# Swapping residues in an antibody against an ACT domain-containing protein

A phenylalanine in the target's first strand is the only aromatic residue at the binding site, where it sits among lysines, threonines and aliphatic side chains. The target is an ACT domain-containing protein from Candidatus Altarchaeota, and the binder is an antibody Fv. All structures and binding outcomes here are predictions, with no measured affinities behind them.

Target sequence: MKFTAVLKTESGDAQSVSKALQIDNVDMENFSIDTGAEKDTIVTKIEAEKINTLLSSLDDVIKCQMVAEDNIKKMKNSREVNF

Starting Fv: VH: QVQLVQSGAEVKKPGSSVKVSCKASGGNFNNLELGWVRQAPGQGLEWVGSVVPINGKTNYARKFQGRVTITADKSSNIAYMELTSLRFEDTAVYYCARLHDWLEIGNIIIIQHRPPVWGQGTTVTVSS VL: QSALTQPPSASGSPGQSVTISCTGTYNDVVRYVGVSWYQQHAGKVPKLMIFEVNKRPSGVPDRFSGSKSGNTASLTVSGLQAEDEADYYCSSLDVIEPHWVFGGGTKLTVL

Predicted structure:
Amino acid sequence: MKFTAVLKTESGDAQSVSKALQIDNVDMENFSIDTGAEKDTIVTKIEAEKINTLLSSLDDVIKCQMVAEDNIKKMKNSREVNF
Amino acid sequence: QVQLVQSGAEVKKPGSSVKVSCKASGGNFNNLELGWVRQAPGQGLEWVGSVVPINGKTNYARKFQGRVTITADKSSNIAYMELTSLRFEDTAVYYCARLHDWLEIGNIIIIQHRPPVWGQGTTVTVSS
Amino acid sequence: QSALTQPPSASGSPGQSVTISCTGTYNDVVRYVGVSWYQQHAGKVPKLMIFEVNKRPSGVPDRFSGSKSGNTASLTVSGLQAEDEADYYCSSLDVIEPHWVFGGGTKLTVL
Repeated sequence: MKFTAVLKTESGDAQSVSKALQIDNVDMENFSIDTGAEKDTIVTKIEAEKINTLLSSLDDVIKCQMVAEDNIKKMKNSREVNF
Repeated sequence: QVQLVQSGAEVKKPGSSVKVSCKASGGNFNNLELGWVRQAPGQGLEWVGSVVPINGKTNYARKFQGRVTITADKSSNIAYMELTSLRFEDTAVYYCARLHDWLEIGNIIIIQHRPPVWGQGTTVTVSS
Repeated sequence: QSALTQPPSASGSPGQSVTISCTGTYNDVVRYVGVSWYQQHAGKVPKLMIFEVNKRPSGVPDRFSGSKSGNTASLTVSGLQAEDEADYYCSSLDVIEPHWVFGGGTKLTVL
């Protein structure tokens, strides 16, 4: 049995954050992660055969997005203030 | 295993209302989306709206908002679609269907991939 | 105003192959949820031929196959038979504003 989860998250810079998350995209026969952006929404599709794998992958994607958001914010602050 | 059986054909006058029923048997009714799709004579398939029986959440196509009400009775496993202010162009076969199983929880859509199941269709004819 | 665009017609001779396209007008319709294909003979309910882009339900012949490239899904019918003459619809889910979407349909004629 196959499960798909589509996670929708908002971001002040959905394009940059989604590109950072796309580094972790996976496309295997029984497991995949595909991240994109639609306007201000980041859309992440996860496919897995087991619900527990799906849940752990969702948790990992959320954590990765938090890191990407923070890093991109730091990069923008460096450009504006600290050359 | 899931079967969807719909109510019989209806002939209605313009400006009136129609209520079509869809009874589910042989499966779990409560936890996943049940949709309504129509097909006018010689035309394609058109999504009308849906209900998630467990929580009563509905989604309606913009074309039908204000004229359609979709409900589900969990105790009887029957869903209903009511369309009001009928027009000649509402003449169609109306299908209930479980197209795929999805559930929206906050920011997450969970999809369990199952073969869709269609009801036999209910012909609604709007004529004077 | 369909988010999925299909050619209105397609044709082929018995034994040949025909491909029917289904193109999303925005990426969220085809990219995130696998496309399904339905066959409908006149006066009958739609029958599922392909789901999740390329999977066949039990009882569907393997001469029906599906694929996807970018924002376009394709149904290929090989070894055409007279019984394949029908209308074919693609379908997907819009995940931004959740609802089912159907293509306008393709009438397949077997010559």

Binder residues carry H: (heavy chain) or L: (light chain), and target residues have no prefix. Numbering runs sequentially along each chain. Each design is built from and compared with the reference, the best design so far.

In the starting reference, CDR-H3 lies alongside the target's first strand. H:Asn107, H:Ile109 and H:Ile111 form backbone hydrogen bonds with Lys8, Val6 and Thr4, respectively.

## Design 1: H:I111H, L:I96T, L:P98W

What happens when two isoleucines turn polar and a proline becomes tryptophan?

Result: Computed binding goes down sharply. In the reference, H:Ile111 rests against Thr4, while in CDR-L3, L:Ile96 meets Glu38 and L:Pro98 grazes Lys8. The variant cannot be placed reliably on the target. Lost nonpolar contact or added bulk may be responsible, but no swap can be singled out.

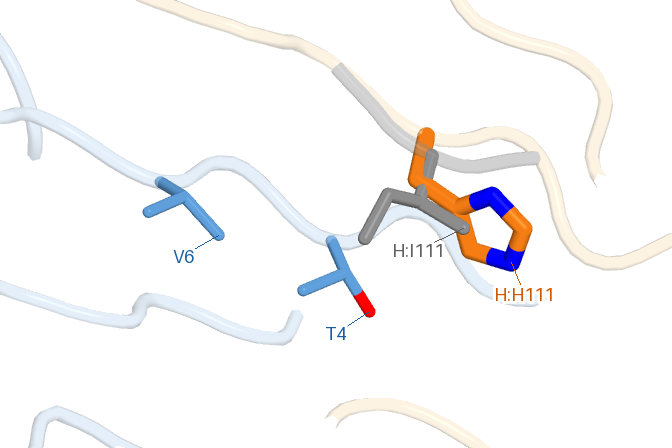
H:I111H near Thr4 and Val6, with the old side chain gray, the new one orange and target residues blue. The close-ups each come from a single predicted structure, whose polar contacts are dashed; a bond that most other predictions lack is treated as absent in the text.

## Design 2: H:N107R, H:I110Y, H:I111P

How does CDR-H3 respond to arginine, tyrosine and proline?

Result: The combination is expected to reduce affinity greatly. H:Asn107 and H:Ile111 normally pair with the target backbone, and H:Ile110 touches Ala5. No dependable complex emerges for the variant. Proline lacks an amide hydrogen and could interrupt strand pairing, although the other swaps may also contribute.

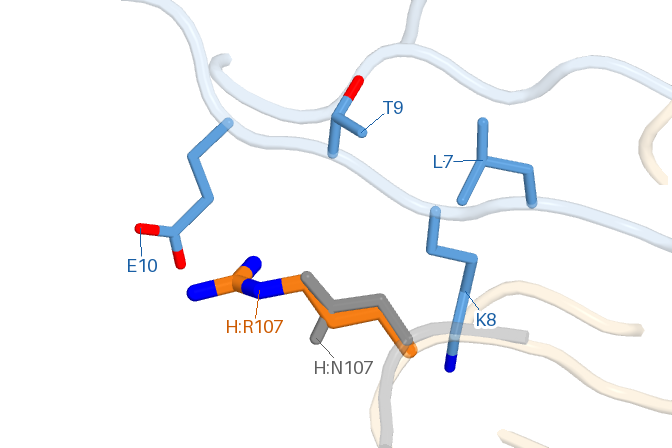
H:N107R beside Leu7, Lys8, Thr9 and Glu10.

## Design 3: H:E104D, H:I111Q, L:I96V

What comes of shortening two side chains and adding a glutamine?

Result: These swaps are expected to hurt, and the binding geometry becomes uncertain. The reference has a salt bridge from H:Glu104 to Lys8 and contact between L:Ile96 and Glu38. Shorter side chains may reach those partners less easily, and glutamine may fit less well than isoleucine beside Thr4.

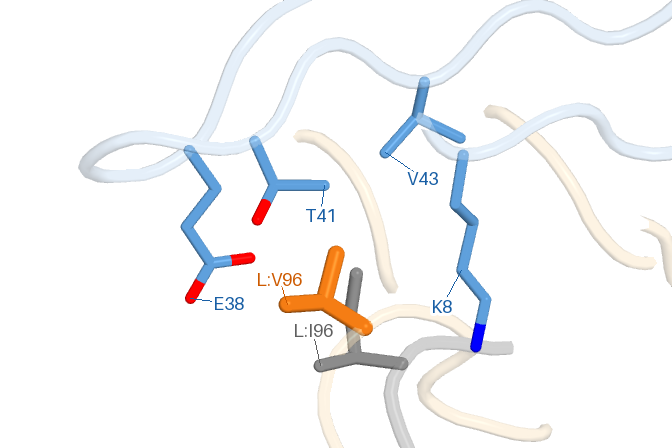
L:I96V with Lys8, Glu38, Thr41 and Val43.

## Design 4: H:I109F, H:I111T

How do phenylalanine and threonine fare at two strand-pairing positions?

Result: Computed binding goes down. The original isoleucines bond to the backbone at Val6 and Thr4 and lean against Lys8 and Thr4. Phenylalanine is bulkier, while threonine keeps the branching but adds polarity. Either might disturb the fit, though the modelled complex is too uncertain to show how.

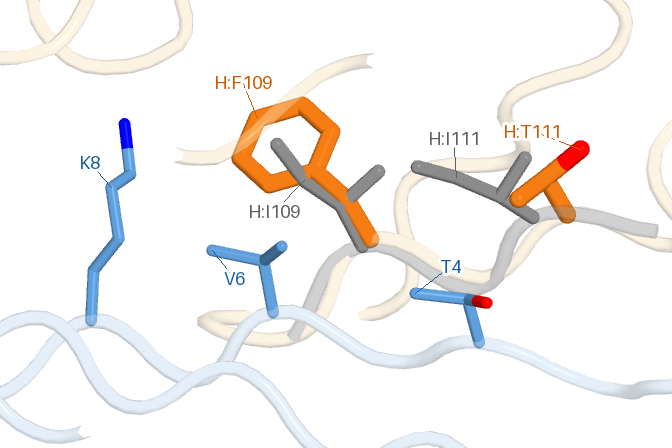
H:I109F and H:I111T alongside Thr4, Val6 and Lys8.

## Design 5: L:Y32Q

What follows when a CDR-L1 tyrosine becomes glutamine?

Result: Computed binding goes up sharply, and this design becomes the reference. L:Tyr32 hydrogen-bonds to Glu38 and lies against it and Val43, whereas L:Gln32 has no lasting target contact. The binder shifts, and H:His113 gains a backbone hydrogen bond with Lys2 and contact with Phe3. The H:Glu104 salt bridge disappears, as do the contacts of H:Ile109 with Lys8 and H:Ile110 with Ala5.

Removing the ring may let CDR-H3 pair further along the strand, which apparently outweighs the contacts given up.

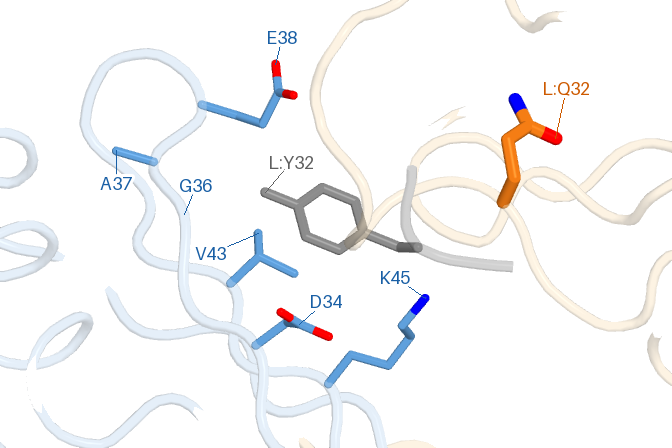
L:Y32Q with nearby Asp34, Glu38, Val43 and Lys45.

## Design 6: H:I111K, L:V29I

What does a lysine in CDR-H3 do alongside a slightly larger CDR-L1 residue?

Result: The pair is expected to hurt badly. H:Lys111 keeps the backbone bond to Thr4, and neither L:Val29 nor L:Ile29 steadily touches the target. The binder moves and even gains a salt bridge from L:Arg31 to Asp27, so the contacts do not explain the loss.

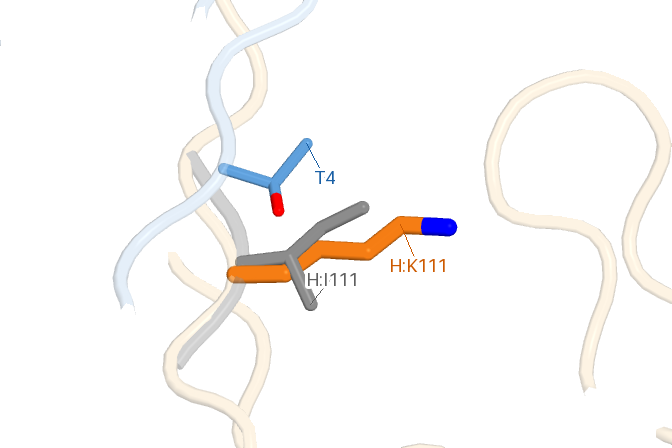
H:I111K next to Thr4.

## Design 7: H:L32Y, H:D101Y, H:Q112E

How do two tyrosines and a glutamate affect the heavy chain's fit?

Result: Together they are expected to enhance affinity, and all three enter the reference. H:Gln112 touches Phe3. H:Glu112 keeps that contact and also lies against Lys2, forming a salt bridge with it. Elsewhere, L:Val33 meets Thr4, L:Lys55 pairs with Glu49, and the L:Ile96 backbone hydrogen-bonds to Lys8.

Charge pairing is a plausible cause. However, the other two positions, which lack steady target contacts before and after, could act through loop shape.

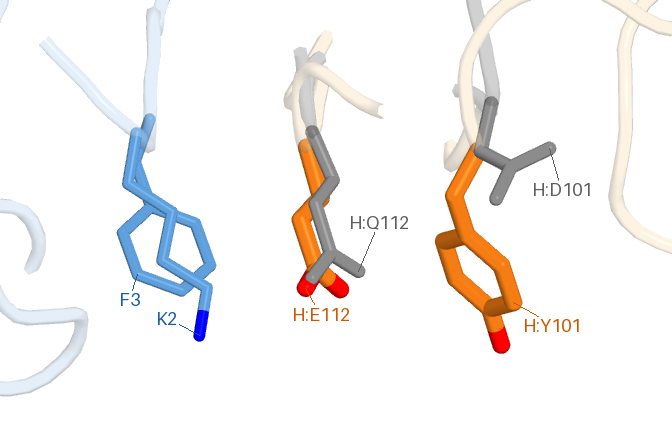
H:Q112E and H:D101Y with Lys2 and Phe3.

## Design 8: H:I108V, H:I111A

What is the effect of trimming two CDR-H3 isoleucines?

Result: The trimming is expected to reduce affinity. H:Ile108 reaches Leu7 and the helix residue Leu58, but valine reaches only Leu58. H:Ala111 retains the backbone bond to Thr4. A salt bridge from L:Arg31 to Glu38 and the L:Ile96 bond to Lys8 are lost. Less hydrophobic burial may be part of the cost.

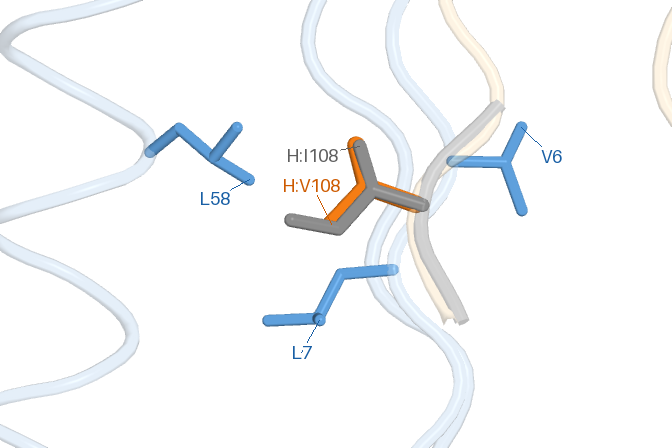
H:I108V among Val6, Leu7 and Leu58.

## Design 9: H:I109T, H:I110S, L:V30A

What if neighbouring isoleucines give way to hydroxyl-bearing residues while a valine shrinks?

Result: Computed binding goes down steeply, with no trustworthy placement of the binder. In the reference, H:Ile109 pairs with Val6 and L:Val30 contacts Asp34. H:Ile110 brushes Thr4, Ala5, Ile51, Leu54 and Leu55. That largely nonpolar patch may suit serine poorly, though this swap is not isolated.

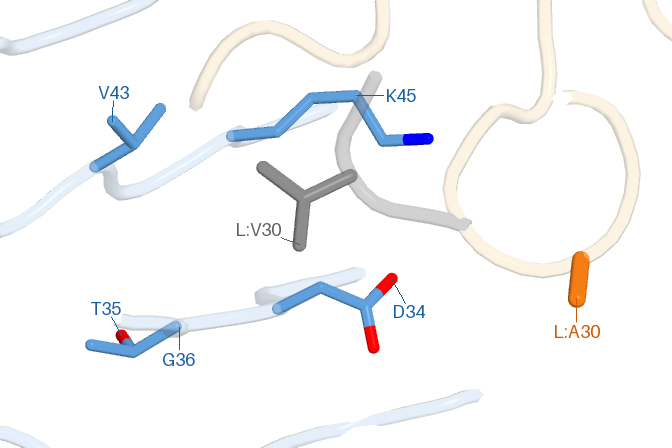
L:V30A laid onto the reference pose, near Asp34, Thr35, Gly36, Val43 and Lys45.

## Design 10: L:P98V

What changes when valine replaces a CDR-L3 proline?

Result: Computed binding holds about steady, so the reference keeps proline. Both residues only skim Lys8, which fits a modest change at the interface's edge having little effect.

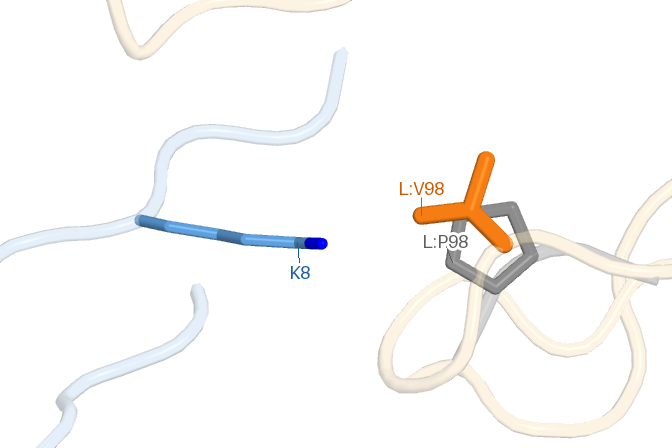
L:P98V near Lys8.

## Design 11: H:I108N, H:I111W, L:V33M

How do asparagine, tryptophan and methionine compare with three branched residues?

Result: A large drop in affinity is expected. In the reference, H:Ile108 contacts Leu7 and Leu58, while H:Ile111 and L:Val33 both meet Thr4. Asparagine may mismatch the leucines, and the larger residues may crowd the strand. The variant yields no reliable arrangement in which to check either idea.

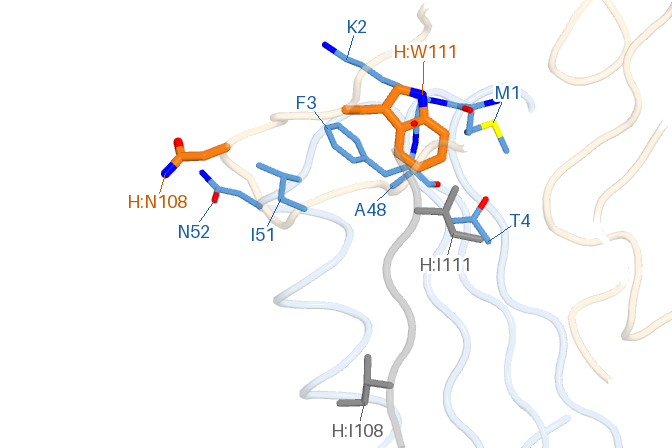
H:I108N and H:I111W laid onto the reference pose, with Met1 through Thr4, Ala48, Ile51 and Asn52.

## Design 12: H:E112S

What happens when serine takes this glutamate's place?

Result: Computed binding goes down by a wide margin. Serine still touches Phe3 but loses both the packing and the salt bridge with Lys2, while L:Val30 gains contact with Thr35. This single swap suggests that glutamate's charge, reach or both matter beside Lys2.

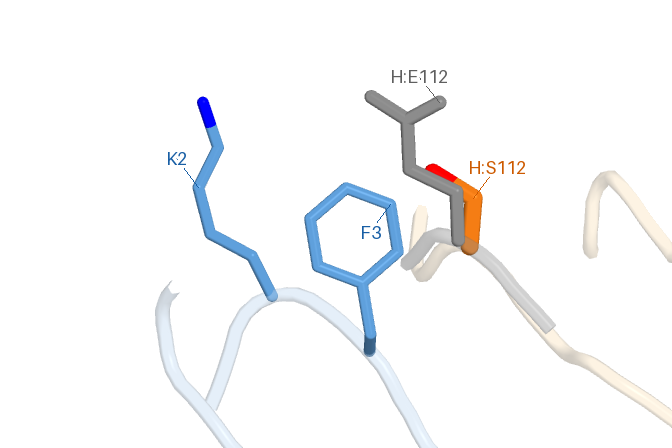
H:E112S beside Lys2 and Phe3.

## Design 13: H:I109L, H:I110T, H:E112R

How does a charge reversal combine with two isoleucine swaps?

Result: The set is expected to hurt severely, and no convincing complex is predicted. Arginine replaces Lys2's acidic partner and could repel the lysine. The other swaps might also disturb the pairing with Val6 and the light contact with the helix.

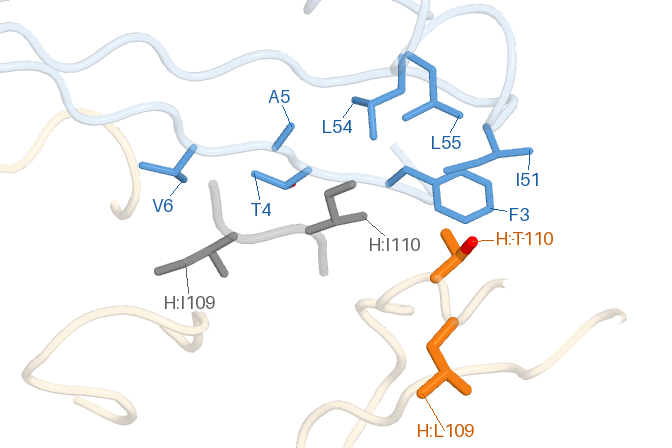
H:I109L and H:I110T laid onto the reference pose, with Phe3 through Val6, Ile51, Leu54 and Leu55.

## Design 14: H:I109M, H:E112R, L:V33L

What about the same reversal with two nonpolar swaps?

Result: Again, computed binding goes down sharply. H:Met109 keeps the backbone bond with Val6, and L:Leu33 keeps contact with Thr4. H:Arg112 still touches Phe3, but puts positive charge near Lys2 in place of a salt bridge. L:Lys55 also loses its bridge to Glu49. Repulsion probably contributes, consistent with both arginine and serine designs trailing the glutamate reference.

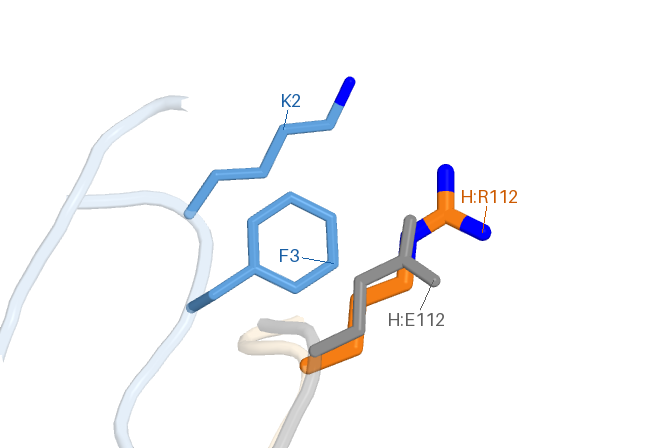
H:E112R with Lys2 and Phe3.

## Design 15: H:E33V, L:P98V

What does the earlier proline swap do when a CDR-H1 glutamate also becomes valine?

Result: The pair is expected to help, and both swaps join the reference. Neither H:Glu33 nor H:Val33 holds a target contact, and L:Val98 lacks proline's glancing touch on Lys8. The binder shifts, bringing H:Ile111 against Thr4 and L:Ile96 against Val6 and Lys45. It loses the L:Arg31 bridge to Glu38 and the contacts of L:Val33 with Thr4 and L:Val95 with Val6.

Since L:P98V alone changes little, H:E33V probably acts indirectly, by itself or with its partner.

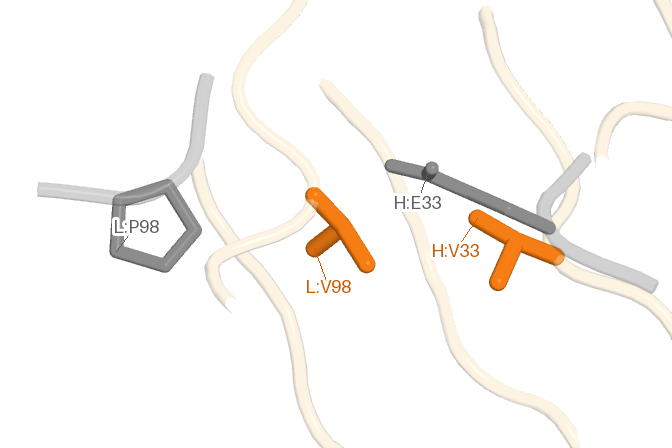
L:P98V and H:E33V, with the old binder laid onto the new pose and no target residue close enough to draw.

## Design 16: H:N107S, H:I109T, L:V95L

How do serine and threonine in CDR-H3 fare with leucine in CDR-L3?

Result: Computed binding goes down. Backbone pairing with Lys8 and Val6 survives, but serine lacks the additional hydrogen bond from H:Asn107 to the Lys8 backbone. L:Leu95 loses valine's faint contact with Thr4, H:His113 loses its hydrogen bond to Thr4, and L:Arg31 approaches the like-charged Lys45. These costs may add up.

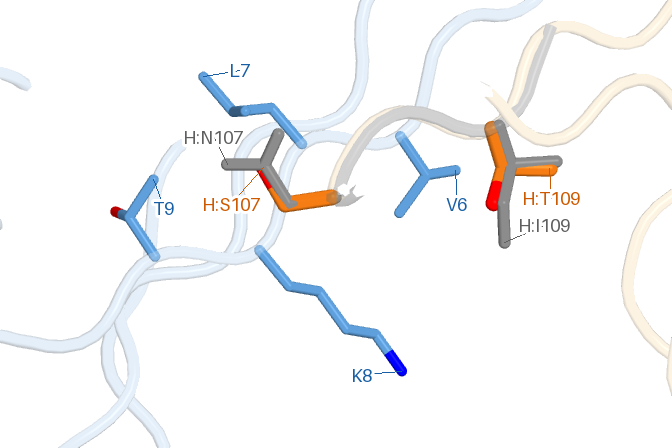
H:N107S and H:I109T along Val6, Leu7, Lys8 and Thr9.

## What this target wants from a binder

Design 15 is the best overall, with predicted binding far above the start. It carries H:L32Y, H:E33V, H:D101Y, H:Q112E, L:Y32Q and L:P98V, and its interface is modelled with confidence.

Final Fv: VH: QVQLVQSGAEVKKPGSSVKVSCKASGGNFNNYVLGWVRQAPGQGLEWVGSVVPINGKTNYARKFQGRVTITADKSSNIAYMELTSLRFEDTAVYYCARLHYWLEIGNIIIIEHRPPVWGQGTTVTVSS VL: QSALTQPPSASGSPGQSVTISCTGTYNDVVRQVGVSWYQQHAGKVPKLMIFEVNKRPSGVPDRFSGSKSGNTASLTVSGLQAEDEADYYCSSLDVIEVHWVFGGGTKLTVL

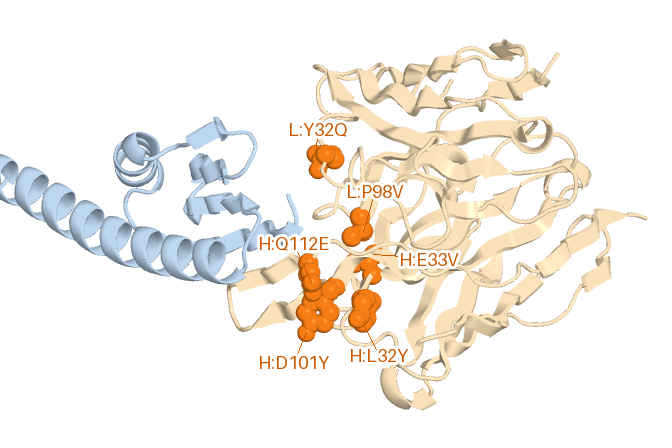
The final complex, with the target pale blue, the binder pale orange and side chains that differ from the start as orange spheres.

The predictions favor a CDR-H3 that pairs with the target's first strand, through backbone bonds from H:Asn107, H:Ile109, H:Ile111 and H:His113 to Lys8, Val6, Thr4 and Lys2. The asparagine and histidine add side-chain hydrogen bonds. Isoleucine, nonpolar and well suited to strands, is favored from H:Ile108, which meets Leu7, through H:Ile111. Every design altering that stretch fares worse, although each contains several swaps.

Beside Lys2 and Phe3, the predictions favor H:Glu112. It touches both in the final model, though its earlier salt bridge is not evident there. The light chain adds nonpolar support, with L:Val33 against Met1 and L:Ile96 against Val6 and Lys45, and L:Gln32 is preferred to tyrosine despite making less contact.

The predictions argue against serine or arginine in place of H:Glu112, and against combinations that put proline or polar, smaller or bulkier residues into the isoleucine stretch.